# Side-chain variants of a nanobody against a DUF1318 protein

The target is a DUF1318 domain-containing protein from Enterobacterales.

Target sequence: MKIQLAVILVALSLFSGNGWALTLNEARTQGRVGETLNGYLVALQTDAETQALVSEINKARSASYQQLAESNNIPPDEVAKMAGQKLVARAKPGEYVQGINGKWLRK

Starting nanobody, numbered sequentially along the chain: QLQLVESGGGLVQAGGSMRLSCAASGSVKNYRMGWHRQAPGKQRELVAAIDGGLIQYDDSVKGRFTISRDNTKNTVYLQMNSLKVEDTAVYYCARFEQDGPNSRLYWGQGTQVTVSS

Structure prediction before any mutation:
Amino acid sequence: MKIQLAVILVALSLFSGNGWALTLNEARTQGRVGETLNGYLVALQTDAETQALVSEINKARSASYQQLAESNNIPPDEVAKMAGQKLVARAKPGEYVQGINGKWLRK
Amino acid sequence: QLQLVESGGGLVQAGGSMRLSCAASGSVKNYRMGWHRQAPGKQRELVAAIDGGLIQYDDSVKGRFTISRDNTKNTVYLQMNSLKVEDTAVYYCARFEQDGPNSRLYWGQGTQVTVSS
């Protein structure tokens, strides 16, 4: 009884520890995120790791769009749309993109 | 360094046609290529873009303008038909790049299009 319980607890602890961070490529491949024509990533899963990744990626994108818009005297949302069209076009088979009607499509 | 050189602009009567060309010193194939225009006192605005099989036009030019490209010549074209006085602007060729979160734009020097009434 004690030995079986100790083995179970050791096995559970061995499976619970990991330090791997979710990458954008992993999230795309696993269907956890999708690209939009507006240039921003959307979380397709509600877990905290996916939400954090999406937040960090969109923060970096937003800063880049704003900076390019200012230096070129064009609206920031136009830059974001240019990026979105490129990112959607570049999506690989099995990845999710949002169509012009707002529906999700698996490429 | 990428260079974009526009040509084909000039003076044309309203209702006329004109073809602009943009010669690139590098590839146009796998990039979003576009035409923008800027009238005096206005922001630079998108006219047309081409990226793979995706083509976009501003509503004001739909049905009148056609964007195309020749990947072997690294050249992008804008065929402009049924020209109106409000089409008068400097027209700029652009190459858009997205590398991770980073966006870049490369511009030509522009070519003047003037439509007389």

All structures and effects on binding described here are computed predictions rather than measurements.

1. After R32K and D51Y, the binder is predicted to hold the target far more loosely than the starting design does. Originally, R32 in CDR1 lies against target M82 and hydrogen-bonds to Q85, while D51 in CDR2 forms a salt bridge with target K86. Tyrosine cannot supply that charge, but the mutant has no reliable pose and neither edit can be singled out.

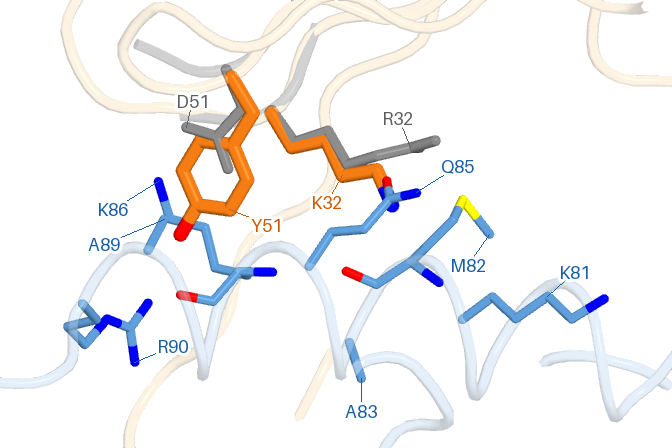
R32K and D51Y overlaid on the earlier pose near target M82, Q85 and K86, with old side chains gray, new ones orange and target residues blue. These views use one predicted model apiece and draw its polar contacts as dashes; the text counts only contacts that most of the models share.

2. Following F96V, predicted binding is greatly reduced. F96 in CDR3 rests on the target's helical residues M82 and A83. Valine is probably too short to cover this nonpolar patch, although the mutant's placement is too uncertain to show it.

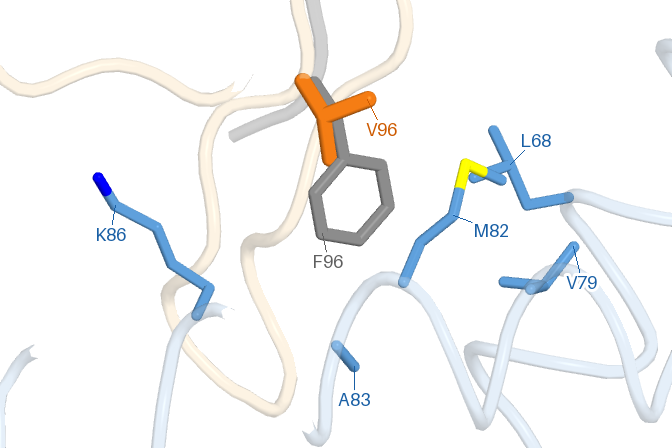
F96V overlaid on the earlier pose near target M82 and A83.

3. Computed affinity following Q98M, P101L and S103Q turns out higher, and all three CDR3 edits are carried forward. M98 keeps the contacts with target A83, K86 and L87 and the backbone hydrogen bond to R90, with a less polar side chain that may suit this surface. L101 only grazes target S64, losing proline's backbone bond to it and contacts with A60 and R61. Q103 still bonds to target S64 and also reaches Y65, while binder H36 gains a hydrogen bond to target E78. The edits' contributions cannot be separated.

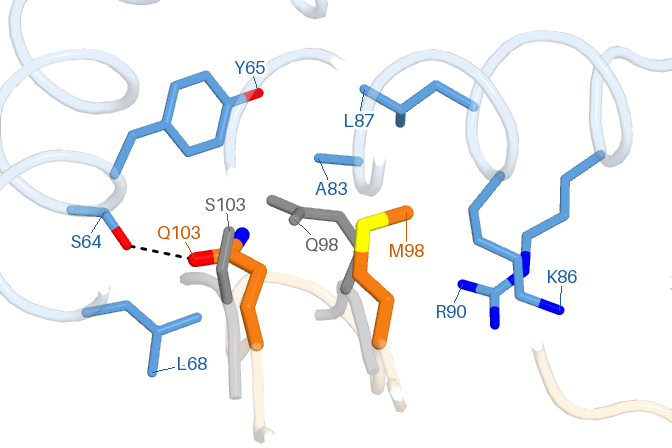
Q98M and S103Q with target S64, Y65, A83, K86 and L87.

4. Swapping in Q56T, F96I and M98E is expected to leave a much weaker binder than the best design so far. The edits alter the hydrogen-bond partner of target Q85, remove the ring over M82 and A83, and bring a charge toward L87. Any of these could matter, and no dependable pose emerges.

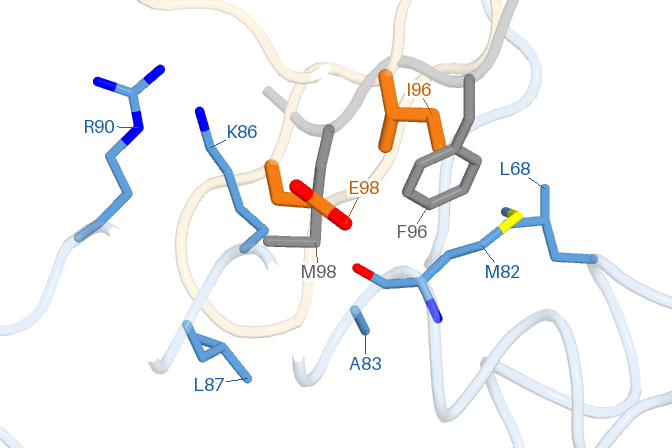
M98E and F96I beside target M82, A83 and L87.

5. R32V with F96W likely makes the binder far looser in the modelled complex. V32 touches target M82, Q85 and K86 but gives up the Q85 hydrogen bond, and W96 adds target K86 to phenylalanine's contacts. Binder M98 loses target A83 and K86, suggesting that the larger ring crowds it, and binder H36 trades its bond to target E78 for contact with M82.

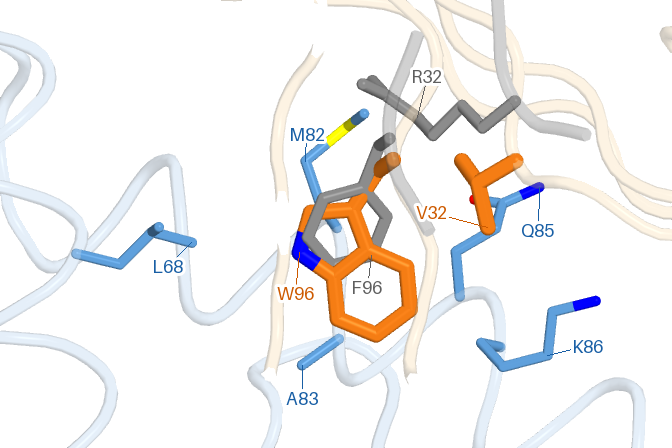
F96W and R32V around target M82, A83, Q85 and K86.

6. Y31K and L105F, when placed in the best design so far, leave predicted binding about where it was and are not kept. Y31 only brushes target K86, and K31 makes no lasting contact. F105 retains leucine's contacts with target L68, N72 and M82 and adds I74. Binder R44 gains a backbone bond with target N73 while binder H36 loses target E78, so gains and losses may cancel.

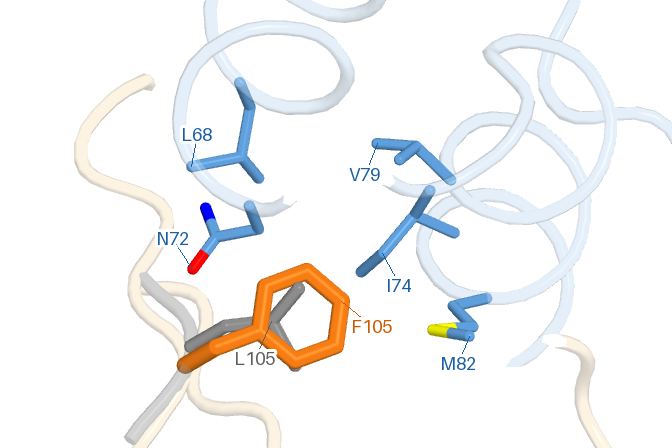
L105F among target L68, N72, I74 and M82.

7. After M98E, the binder is predicted to grip the target far more loosely than the best design so far does, and it cannot be placed reliably. Although target K86 and R90 are positive, methionine also lies on A83 and L87, where burying a carboxylate is plausibly costly. This edit alone could account for the result of mutant 4.

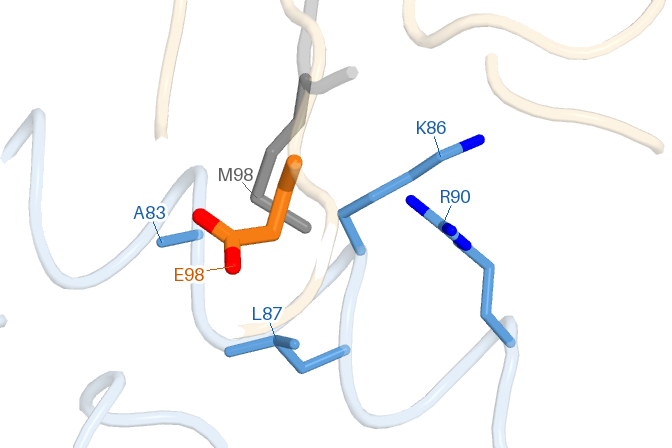
M98E beside target A83, K86, L87 and R90.

8. Following F96M, computed binding is sharply reduced, and the pose is unresolved. Methionine is hydrophobic but flexible, which suggests that target M82 and A83 favor the flat, rigid face of a ring.

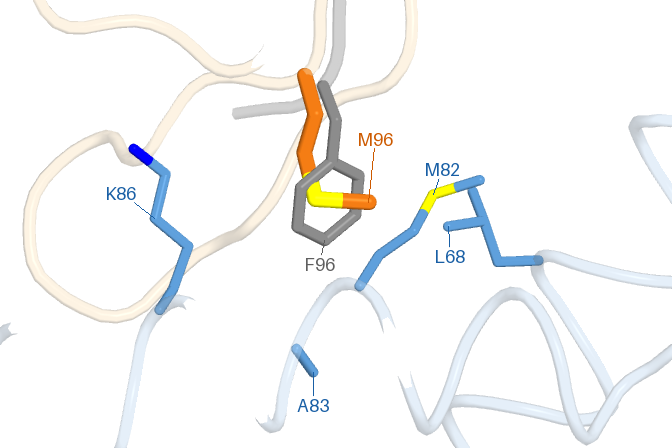
F96M overlaid on the earlier pose near target M82 and A83.

9. Predicted affinity following R32D and M98L turns out far lower, with no trustworthy pose. Aspartate puts a short, charged group where arginine stretched along target M82 to Q85. Branched leucine may fit target A83, K86 and L87 less well than methionine, but either edit could be responsible.

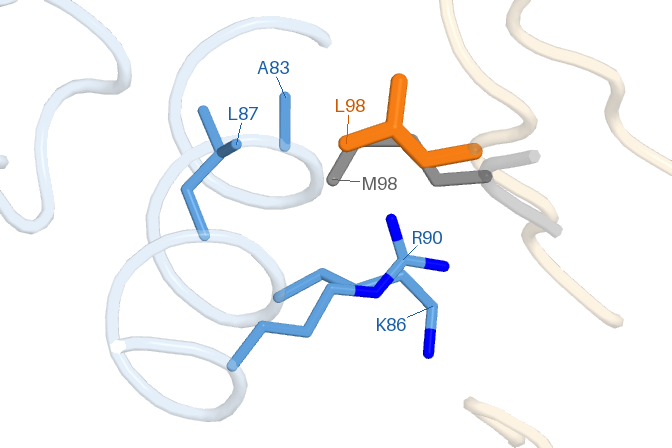
M98L beside target A83, K86 and L87.

10. Swapping in F96A, Q103K and L105D is expected to leave a far weaker binder, whose placement is uncertain. Alanine removes the ring over target M82 and A83, lysine replaces the amide bonded to target S64, and aspartate brings charge to target L68 and M82. The loss of nonpolar packing is a plausible cause.

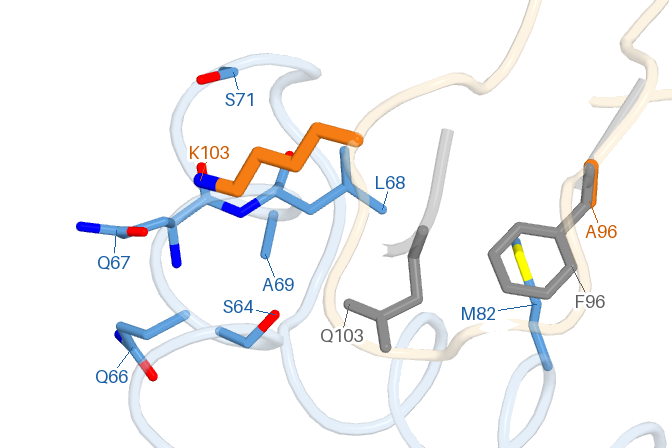
Q103K and F96A overlaid on the earlier pose near target S64, L68 and M82.

11. M98Q with Q103Y is predicted to make the binder much looser than the best design so far. The first edit returns a polar amide to target A83 and L87, and the second puts a bulky ring where glutamine bonded to target S64. Q98 is accommodated in the starting design, and without a credible pose the size of this loss is unexplained.

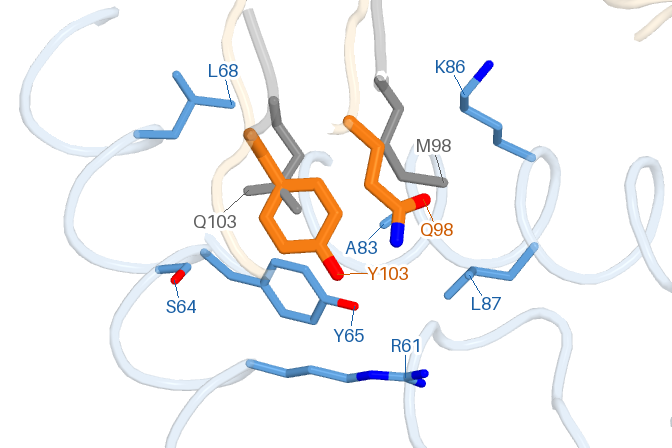
Q103Y and M98Q with target S64, Y65, A83 and L87.

12. D51Y, when placed in the best design so far, shifts computed binding very unfavorably and leaves no settled pose. Made alone, the edit points to the salt bridge with target K86 as important, though tyrosine's bulk may also interfere.

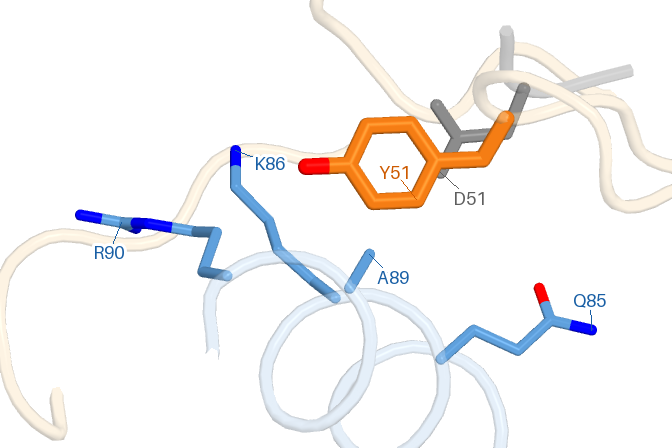
D51Y near target Q85, K86, A89 and R90.

13. After Q103Y and L105V, the modelled binder holds the target more loosely than the best design so far does. Y103 lies along target S64, Y65 and L68 but lacks the S64 hydrogen bond. The shorter V105 keeps target L68 and N72 without reaching M82, and binder H36 loses its bond to target E78. The ring's packing apparently does not repay these losses.

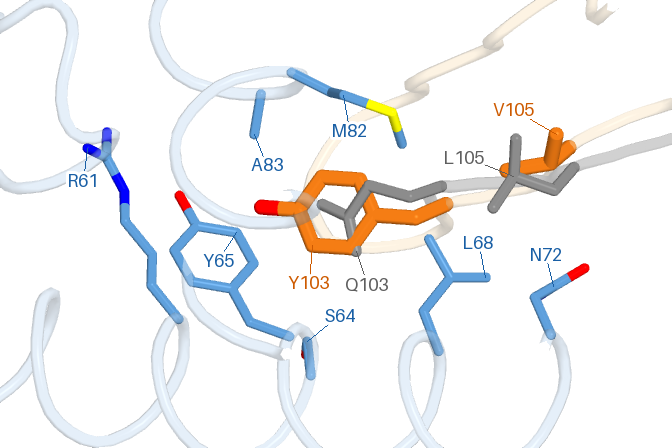
Q103Y and L105V with target S64, Y65, L68, N72 and M82.

14. Following F96Y, predicted binding is enhanced, and this mutant becomes the best design so far. The ring stays on target M82 and exchanges A83 for K86, while binder R44 gains a backbone-to-backbone hydrogen bond with target N73. Tyrosine preserves the flat aromatic face, and its hydroxyl may suit the polar surroundings of the lysine.

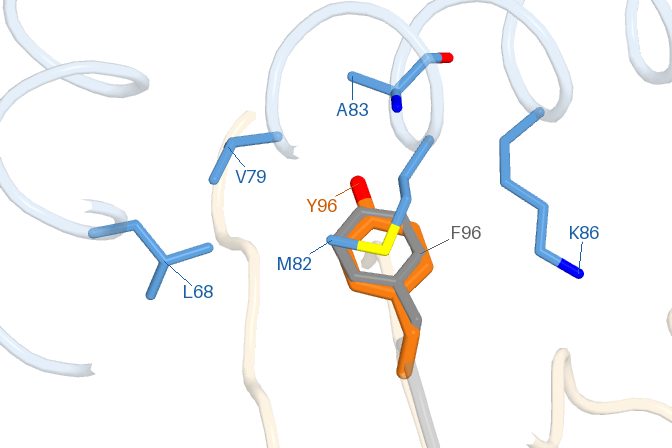
F96Y beside target M82, A83 and K86.

15. Computed affinity following R32L and Y96F turns out higher again, and both edits are kept. L32 replaces the hydrogen bond to target Q85 with packing against it and still touches M82, while F96 returns to target M82 and A83. Binder N30 gains a backbone bond to target K86, and binder H36 and Q43 settle against target M82 and P75, respectively. The bonds from binder H36 and R44 to target E78 and N73 are lost, as is a contact between binder Q103 and target L68. Only R32L distinguishes this design from mutant 3, so it accounts for the gain over that design, perhaps through a better nonpolar fit.

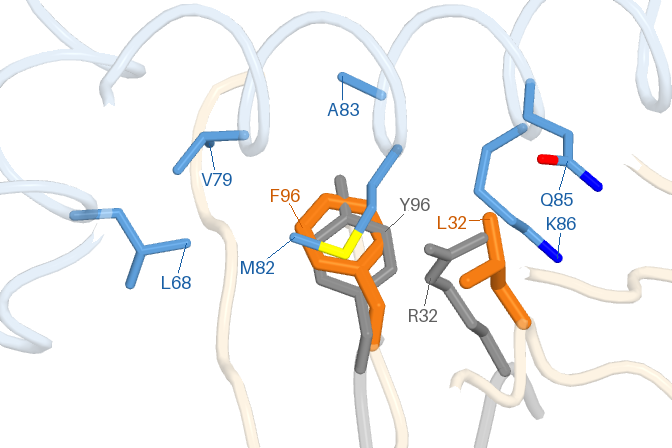
Y96F and R32L around target M82, A83, Q85 and K86.

16. Swapping in F96V and L105M is expected to leave a much weaker binder, and neither edit is kept. V96 scarcely reaches target M82 and K86, and M105 exchanges target L68 for I74. Binder N30 and D51 both switch from target K86 to R90, and binder Q56 loses target L37. The interface appears to slip, consistent with the cost of F96V alone in mutant 2.

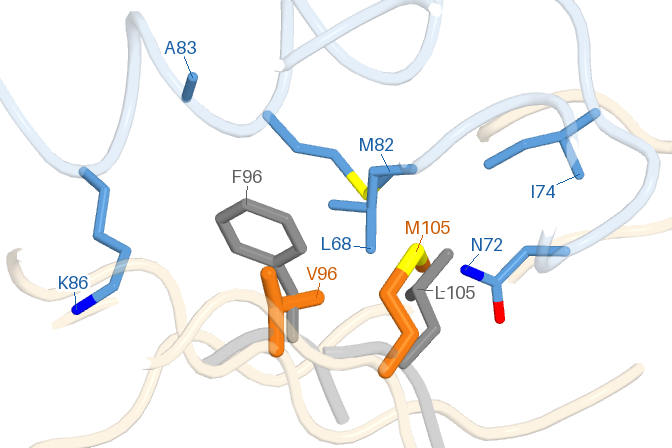
L105M and F96V among target L68, I74, M82 and K86.

The best design overall is mutant 15, which carries R32L, Q98M, P101L and S103Q and is predicted to bind far better than the starting design.

Final sequence: QLQLVESGGGLVQAGGSMRLSCAASGSVKNYLMGWHRQAPGKQRELVAAIDGGLIQYDDSVKGRFTISRDNTKNTVYLQMNSLKVEDTAVYYCARFEMDGLNQRLYWGQGTQVTVSS

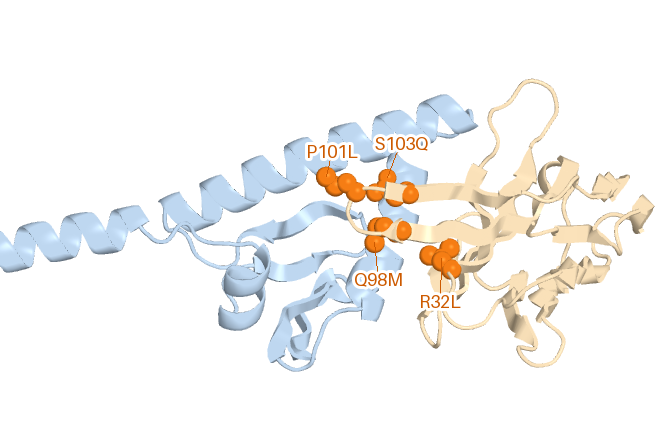
The final complex, with the target pale blue, the binder pale orange and side chains that differ from the start as orange spheres.

The predictions favor nonpolar cover of the target's helical surface around M82, supported by specific polar contacts. Binder position 96 prefers phenylalanine or tyrosine. Tyrosine does better alongside R32 but is untested with L32. Leucine suits position 32, against target M82 and Q85, and methionine suits 98, against target A83, K86 and L87. Position 105 accepts leucine, and apparently phenylalanine, both of which span target L68 and M82.

The favored design also pairs binder D51 with target K86, and keeps hydrogen bonds from binder Q56, Q103 and W107 to target Q85, S64 and N72, respectively. The predictions most clearly disfavor valine or methionine at binder position 96, glutamate at 98 and tyrosine at 51. Tryptophan at 96, tyrosine at 103 and short or acidic side chains at 32 and 105 also look unfavorable, although they appear only alongside other edits.